Mutating a nanobody against a Limnohabitans DUF3293 protein

The starting design is a nanobody (VHH) that has no reliably predicted position on its target, a DUF3293 domain-containing protein from Limnohabitans. Every structure and binding outcome here comes from computation, not experiment.

Target sequence, possibly one domain of the protein: MNHPTADLVQAFSETHYTVHREPPFTLRIGQPCTELMPLMAQHGSACAAFITAWNPWSQTLSAAENQARQHTLKTQLRQRGLPFVYGLGQHPSNGWPGEASVLVLGLDRQAAMALAKAHEQHAFVWAGGDGVAELVWPEWAKLLRPDGGRFVRQF

Starting nanobody: EVQLVESGGGVVQPGGSLRLSCAASGFTFSLDFMYWYRQAAGIERELIASISLGGYATYVDSVKGRFTISRDNSENTMYLQMNSLRAEDTGLYYCAAMILDDSDDDGALYWGQGTLVTVSS

Computed backbone of the complex, before any changes:
């Protein structure tokens, strides 16, 4: 009932999470990303989170509203001393508009969950030391988990 | 004020070609990734091509090999060369860009107003 639908999980898993470096690189759920590890090391970080404040609960907002929400997120990251790189989350075919996003270096998984929840997001992408992107569901993990609740994060 | 202005849309026969342009202005810091989206009547807007500042391009499968995205960073202008046009390419074509536009590094995604492309016999 409070679980994401299979369609929602599939849409987020199929999304391309592109990081605006030169050259750019894309995170794909469940796949290692060879470009991510050097970027994390450059910043002395062992993890990264790809996150947005756009369109809370997948409800489309105006450009101005989304800009204001993203500004708040970036301010919170700067206050924590966390560097970030711009990005875009874009599903290749389902018609959902792209969402301006940030790849945050050094944001641990629990802190990323708290930020995503505070910004009313269904999910975010997180990668640890192995550089494998995982899709994290703050509300689902809370309801299912979490760890003692037999949550299946990834394979 | 940030503006993205598309041009080059029009009516063309199947198999024909068009070149779209998108000129960006009104920003004070930097123009980053640029994108082409299209929207056919009755369906949602779709991303069809993107290009990084350094010229790395990506395409959706339906346009790959027929469309070429490019940019001229000295003119802050992006182009879409559309060849071998088909009826299903008909739609409103939008330019979008990620622009870093002040000292607060407050990057955002900006949109143009669109240019109409009609492919009809």
């Amino acid at each position: 009932m409070n679980h994401p639908t299979a369609d929602l999980v599939q849409a987020f898993s199929e999304t391309h999470y592109t990081v605006h470096r030169e050259p750019p690189f894309t995170l794909r759920i469940g796949q290692p990303c060879t470009e991510l590890m050097p970027l994390m090391a450059q910043h002395g970080s062992a993890c990264a989170a790809f996150i947005t404040a756009w369109n809370p609960w997948s409800q489309t907002l105006s450009a101005a509203e989304n800009q204001a929400r993203q500004h708040t997120l970036k301010t919170q990251l700067r206050q924590r001393g966390l560097p970030f790189v711009y990005g875009l989350g874009q599903h290749p075919s389902n018609g959902w508009p792209g969402e301006a996003s940030v790849l945050v270096l050094g944001l641990d998984r629990q802190a990323a969950m708290a930020l995503a929840k505070a910004h009313e997001q269904h999910a975010f992408v997180w990668a640890g030391g192995d550089g494998v992107a995982e899709l994290v569901w703050p509300e689902w993990a809370k309801l299912l988990r979490p760890d003692g609740g037999r949550f299946v994060r990834q394979f | 004020e940030v503006q993205l202005v598309e041009s080059g849309g029009g009516v063309v026969q199947p198999g024909g070609s068009l070149r779209l342009s998108c000129a960006a202005s009104g920003f004070t810091f930097s123009l980053d990734f640029m994108y082409w989206y299209r929207q056919a009547a009755g369906i949602e807007r779709e991303l069809i091509a993107s290009i990084s500042l350094g010229g790395y391009a990506t395409y959706v499968d339906s346009v790959k090999g027929r469309f070429t995205i490019s940019r001229d960073n000295s003119e802050n202008t992006m182009y879409l060369q559309m060849n071998s046009l088909r009826a299903e390419d008909t739609g409103l074509y939008y330019c979008a860009a990620m622009i870093l536009d002040d000292s607060d590094d407050d990057g955002a995604l900006y949109w143009g107003q669109g240019t109409l492309v009609t492919v009809s016999s």

Residues are numbered sequentially along each chain, not by an antibody scheme. Each mutant is made from the best design so far, the incumbent, and compared with it.

1. Changing serine 52 to methionine in the binder's CDR2 is predicted to diminish binding. A small hydroxyl side chain gives way to a long, nonpolar one, but neither design can be placed reliably, so contacts cannot explain the result. The start remains the incumbent.

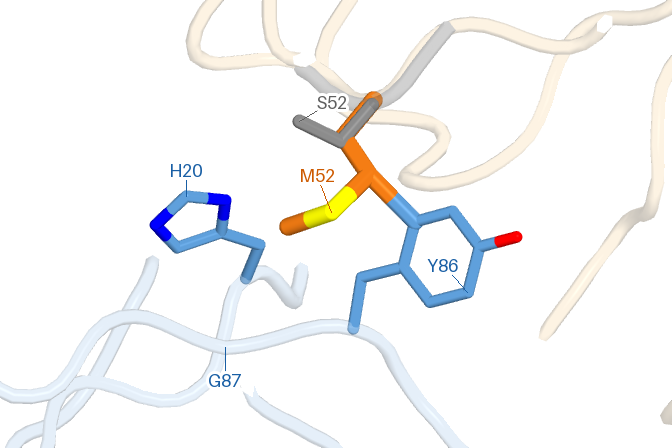
Serine 52 to methionine near target His20, Tyr86 and Gly87, with the old binder laid onto the new pose, the old side chain gray, the new one orange and target residues blue. Here and below, any dashes link polar atoms that lie close in one sampled model; only those that persist from model to model count as bonds in the text.

2. In CDR1, phenylalanine 33 to tryptophan is also predicted to diminish binding. The aromatic side chain grows while the pose stays uncertain, leaving the cause unknown. The mutation is dropped.

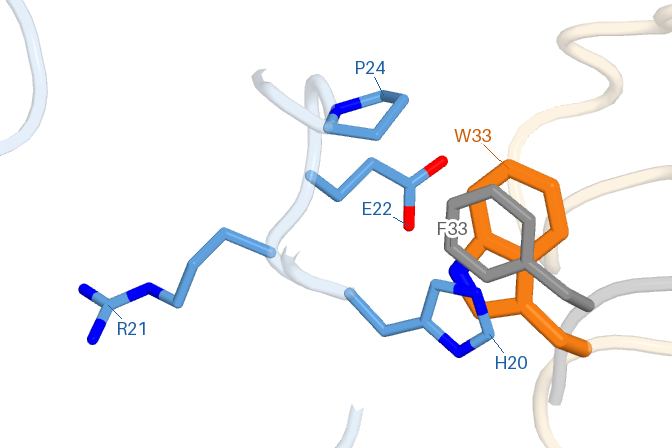
Phenylalanine 33 to tryptophan, with target His20, Arg21, Glu22 and Pro24.

3. Aspartate 106 to glycine, in CDR3, is predicted to boost binding. The nanobody now takes a defined pose, with its Gly106 backbone hydrogen-bonded to target Lys74. Glycine allows backbone angles that other residues disfavor, which may let the loop turn toward the lysine. This mutant becomes the incumbent.

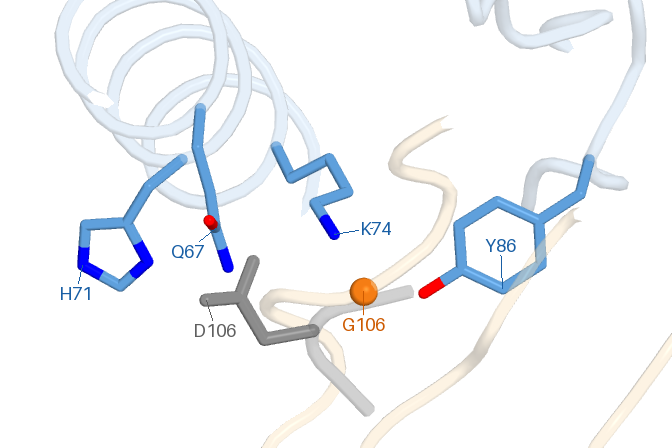
Aspartate 106 to glycine, with target Gln67, His71, Lys74 and Tyr86.

4. Together, aspartate 105 to asparagine and glycine 106 to glutamine are predicted to diminish binding sharply. In the incumbent, Asp105 grazes target Gln67 and Lys74, and Gly106 bonds to that lysine. The mutant has no dependable pose and is discarded. Losing glycine's flexibility is a plausible cause, though the lost charge could also matter.

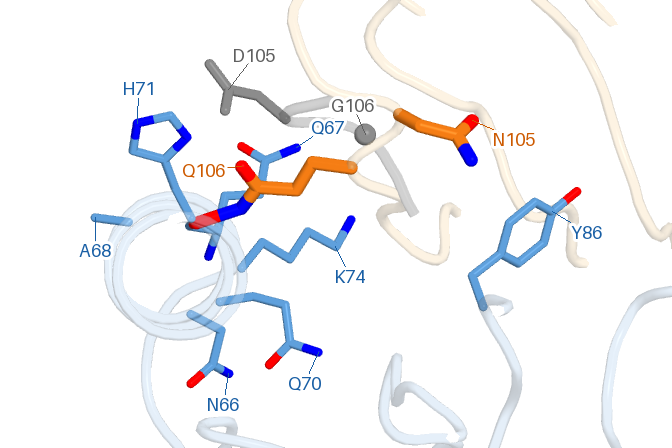
Aspartate 105 to asparagine and glycine 106 to glutamine, near target Gln67, His71 and Lys74.

5. Pairing aspartate 104 to tyrosine with aspartate 105 to asparagine greatly diminishes predicted binding. The incumbent's Asp104 makes a backbone hydrogen bond to target Lys74 and a salt bridge to target Arg78, whereas the mutant cannot be placed with confidence. Removing two negative charges beside these basic residues may weaken attraction, but neither mutation can be blamed alone. The incumbent stays.

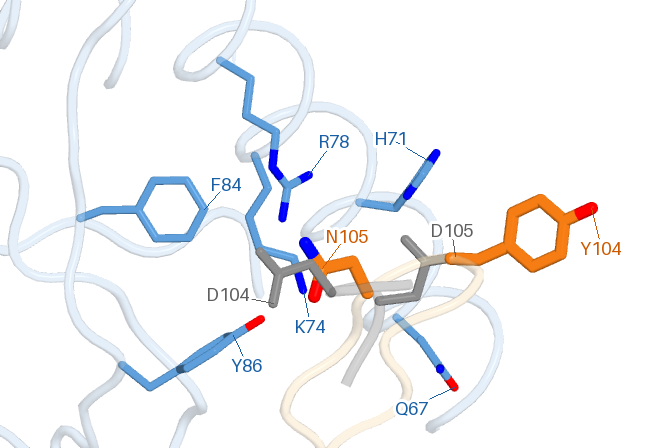
Aspartate 104 to tyrosine and aspartate 105 to asparagine, laid onto the earlier design's pose near target Lys74 and Arg78.

6. Two CDR2 mutations, leucine 53 to arginine and threonine 58 to lysine, are predicted to boost binding. Binder position 53 keeps its backbone hydrogen bond to target Glu22, and position 58 has no lasting contact before or after. These contacts do not explain the gain, although added positive charge may suit the glutamate. Both mutations are carried forward.

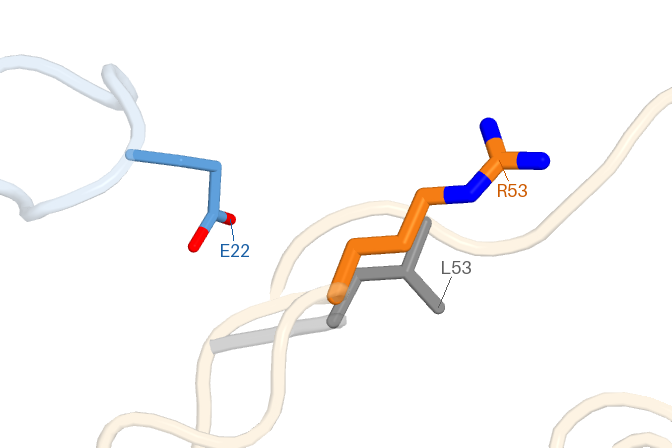
Leucine 53 to arginine beside target Glu22.

7. A large boost in binding is predicted for glycine 54 to lysine with isoleucine 99 to arginine. In CDR2, Lys54 retains glycine's backbone hydrogen bond to target Glu22 and also packs against that oppositely charged residue. In CDR3, Arg99 brushes target Tyr86, where isoleucine had no steady partner. Elsewhere, binder Met98 and Leu100 gain packing on target Gly87 and His20 respectively, and binder Asp104 regains its backbone bond to target Lys74, while binder Asp32 loses a hydrogen bond to target His20. The benefit may therefore come from a wider settling of the interface. Both mutations join the incumbent.

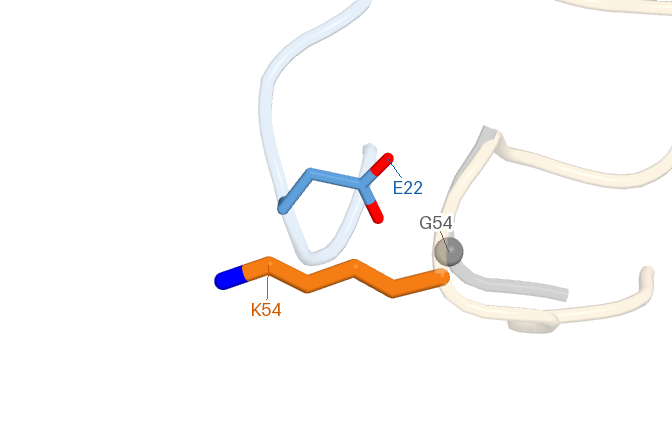
Glycine 54 to lysine beside target Glu22.

8. On this incumbent, serine 52 to methionine is predicted to diminish binding severely. Binder Ser52 hydrogen-bonds to target Glu22 and rests against target Pro24; with methionine, the pose becomes uncertain. Methionine lacks the hydroxyl and is probably too long for the site, a reading consistent with the first mutant. Serine stays.

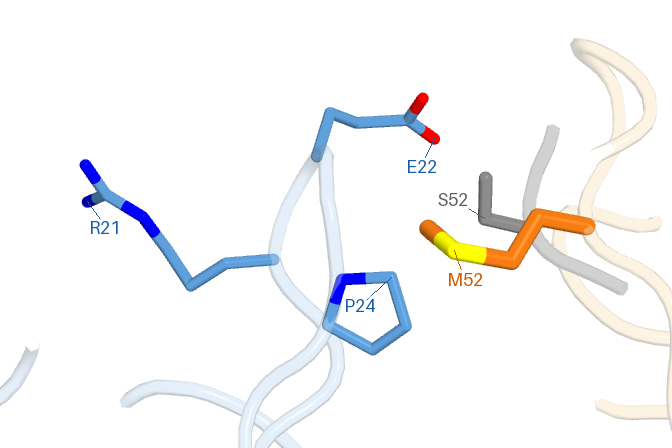
Serine 52 to methionine, with target Arg21, Glu22 and Pro24.

9. Changing aspartate 32 to serine in CDR1 boosts predicted binding. Neither residue holds a steady target contact, so there is no direct explanation. One possibility is that shedding a negative charge eases the approach to the target loop bearing Glu22. Ser32 is carried forward.

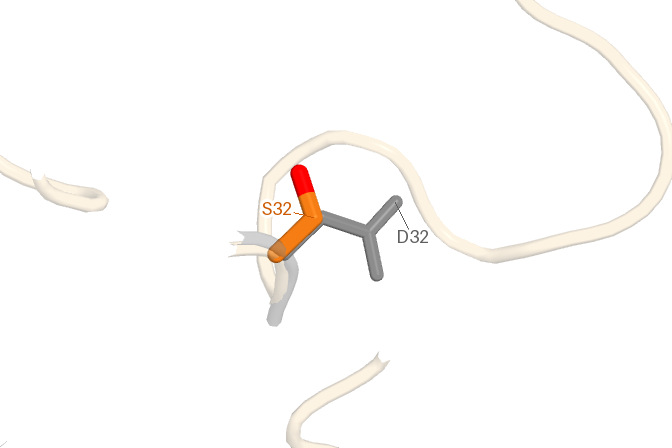
Aspartate 32 to serine, with no target residue close enough to draw.

10. Lysine 58 to tyrosine with aspartate 105 to glutamine leaves predicted binding about the same. Binder Lys58 by now hydrogen-bonds to target Thr26, while tyrosine only skims target His16. Binder Gln105 keeps a faint contact with target Lys74 and adds one with Gln67, and binder Asp104 loses its backbone bond to that lysine. The lost bonds seem dispensable here, unless the mutations offset each other. The incumbent is retained.

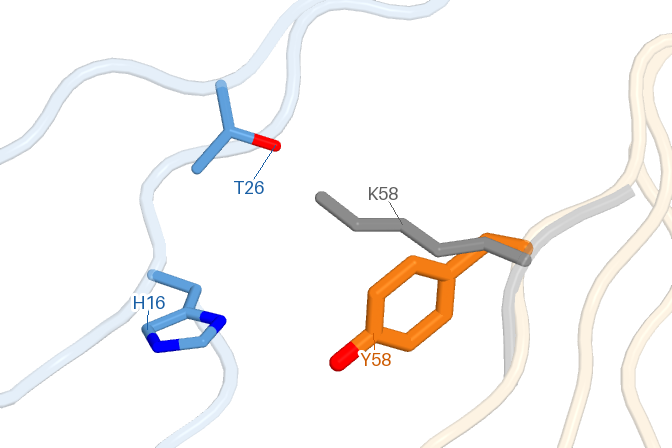
Lysine 58 to tyrosine, with target His16 and Thr26.

11. Glycine 106 to methionine plus alanine 108 to threonine is predicted to diminish binding greatly. Binder Met106 keeps the backbone bond to target Lys74 and adds packing on Tyr86, while binder position 108 still grazes target Gln67. Binder Glu44 also gains packing on the target, and binder Asp105 a hydrogen bond to Gln67. However, binder Leu100 leaves target His20, and binder Asp101 and Ser103 lose their backbone bonds to target Tyr86 and Lys74. The added bulk may shift CDR3, costing more than the new contacts return. Neither mutation is kept.

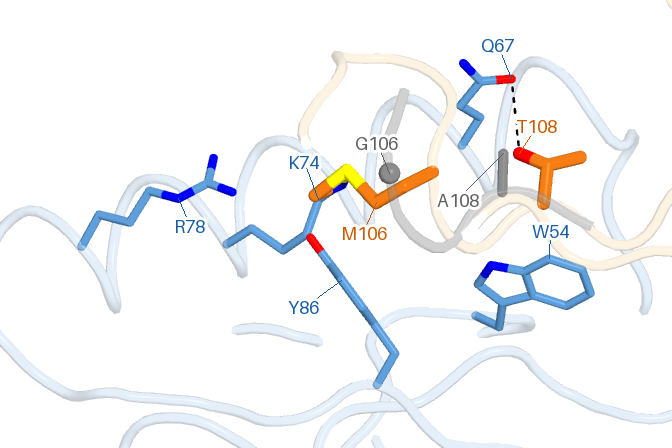
Glycine 106 to methionine and alanine 108 to threonine, near target Trp54, Gln67, Lys74 and Tyr86.

12. With methionine 98 to isoleucine and leucine 109 to valine, predicted binding diminishes. Binder Met98 lies against target His20, Gly87, Leu88 and Ala100, but isoleucine reaches only His20 and Leu88. Binder Val109 preserves leucine's packing on target Trp54 and picks up Ala100. Methionine's long, flexible chain probably fills its site better than a branched one, though the pair does not isolate that effect. The incumbent holds.

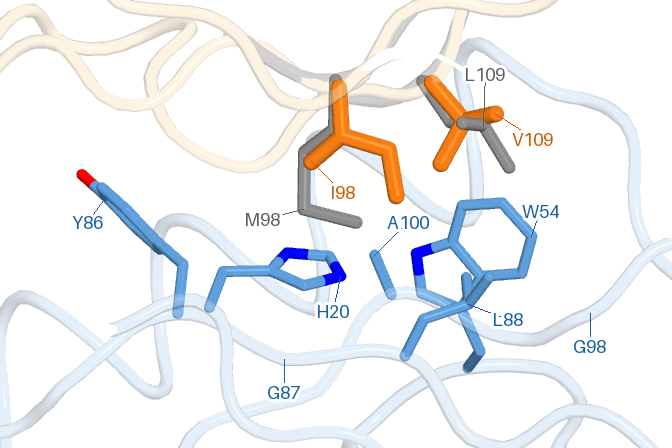
Methionine 98 to isoleucine and leucine 109 to valine, near target His20, Trp54, Gly87, Leu88 and Ala100.

13. Combining phenylalanine 33 to tryptophan with methionine 98 to valine is predicted to diminish binding steeply. Binder Trp33 keeps phenylalanine's packing on target His20 and Pro24 and adds Arg21, but binder Val98 retains only His20 among methionine's partners. Binder Ser52 also loses its packing on target Pro24, and binder Lys58 its bond to target Thr26. The larger ring may displace CDR2 while valine leaves a gap, in keeping with mutants 2 and 12. Both mutations are dropped.

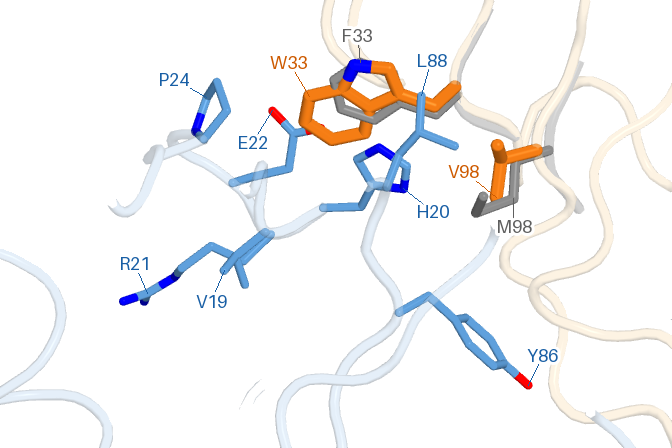
Phenylalanine 33 to tryptophan and methionine 98 to valine, near target His20, Arg21, Pro24 and Leu88.

14. Lysine 54 to tyrosine strongly diminishes predicted binding. The incumbent's lysine lies against target Glu22, whereas the mutant finds no reliable pose. This single mutation suggests that a flexible, positive side chain suits the acidic site much better than a bulky neutral ring. Lys54 stays.

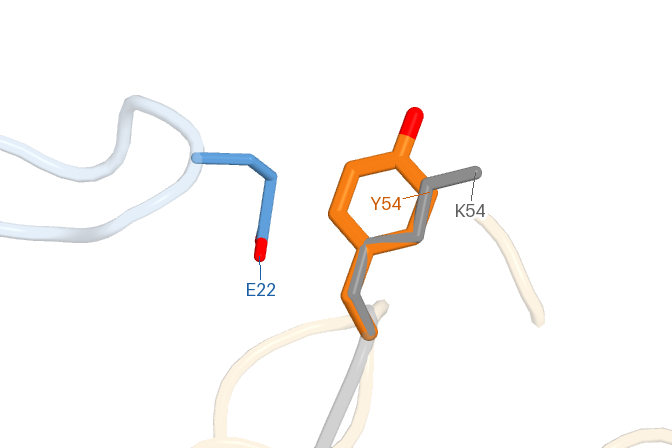
Lysine 54 to tyrosine, laid onto the earlier design's pose beside target Glu22.

15. Aspartate 104 to threonine with glycine 107 to tryptophan is predicted to diminish binding by a wide margin. Binder Asp104 packs on target His71 and bonds through its backbone to Lys74; threonine merely brushes target Gln67 and His71. Where binder Gly107 skims target Tyr86 and Ala100, tryptophan packs against target Gln70, Lys74, Phe84, Tyr86 and Val102 and hydrogen-bonds to Tyr86. Yet binder Gly106 loses its bond to Lys74, and binder Leu109 leaves target Trp54. As in mutant 11, a large side chain appears to gain contacts at its neighbors' expense. The incumbent stands.

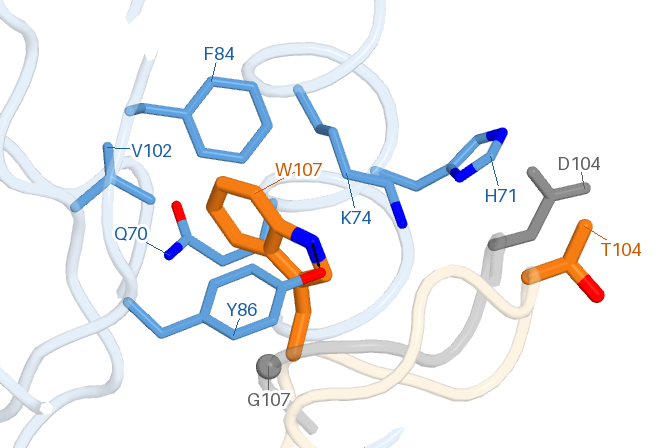
Aspartate 104 to threonine and glycine 107 to tryptophan, near target His71, Lys74, Phe84 and Tyr86.

16. On its own, aspartate 104 to tyrosine is predicted to leave binding essentially unchanged. Binder Tyr104 still packs on target His71, and its backbone bond moves from target Lys74 to Gln67. Aspartate thus seems unnecessary here, hinting that mutant 5 suffers from its second mutation, the combined charge loss or its earlier background. The mutation is not adopted.

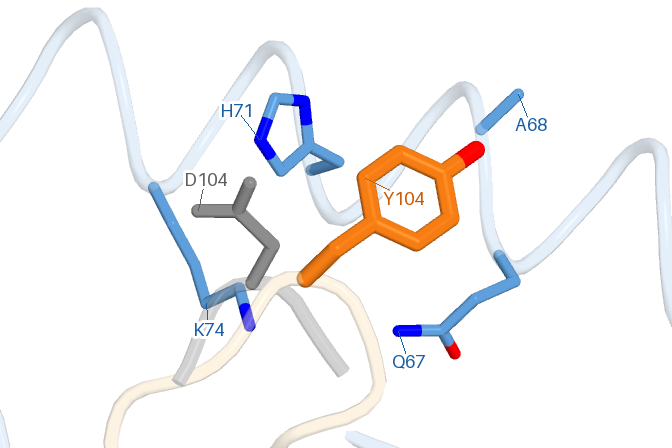
Aspartate 104 to tyrosine, with target Gln67, Ala68, His71 and Lys74.

The best design overall is mutant 9, which differs from the start by Ser32, Arg53, Lys54, Lys58, Arg99 and Gly106. It has a confidently modelled interface and is predicted to bind far better than the start.

Its sequence: EVQLVESGGGVVQPGGSLRLSCAASGFTFSLSFMYWYRQAAGIERELIASISRKGYAKYVDSVKGRFTISRDNSENTMYLQMNSLRAEDTGLYYCAAMRLDDSDDGGALYWGQGTLVTVSS

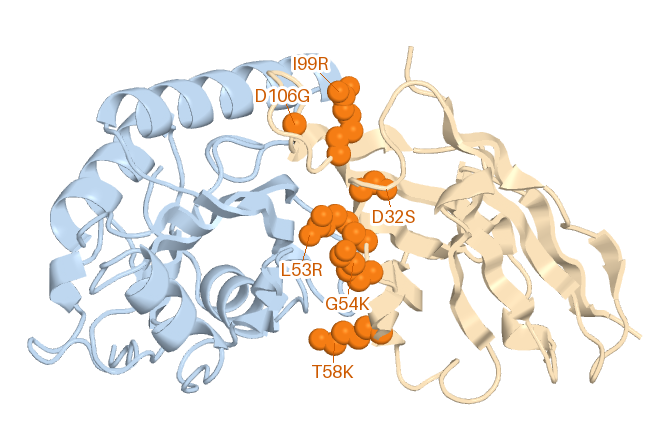
The whole final complex, with the target pale blue, the binder pale orange and side chains that differ from the start as orange spheres.

Around the target loop from His20 to Pro24, the predictions favor a mix of positive, aromatic and small polar side chains. Binder Arg53 forms a salt bridge with target Glu22, while binder Lys54 packs against that glutamate and Ser52 hydrogen-bonds to it. The binder's rings cover the rest: Phe33 on target His20 and Pro24, Tyr56 on Pro23 and Pro24, and Tyr35 bonded to His20.

Along the target's strands and helix, they favor a long, flexible Met98 in the binder, hydrophobic Leu100 and Leu109, and a glycine-containing CDR3 turn. Backbone bonds run from binder Asp101 to target Tyr86, and from binder Ser103, Asp104 and Gly106 to target Lys74. Framework Tyr37 and Leu47 meet target Gln90, although no mutant tests them.

The predictions disfavor methionine at binder position 52, tryptophan at 33 and tyrosine at 54. On the weaker evidence of paired mutations, they also disfavor shorter, branched residues at 98 and added bulk at 106 to 108, even when that bulk makes new contacts.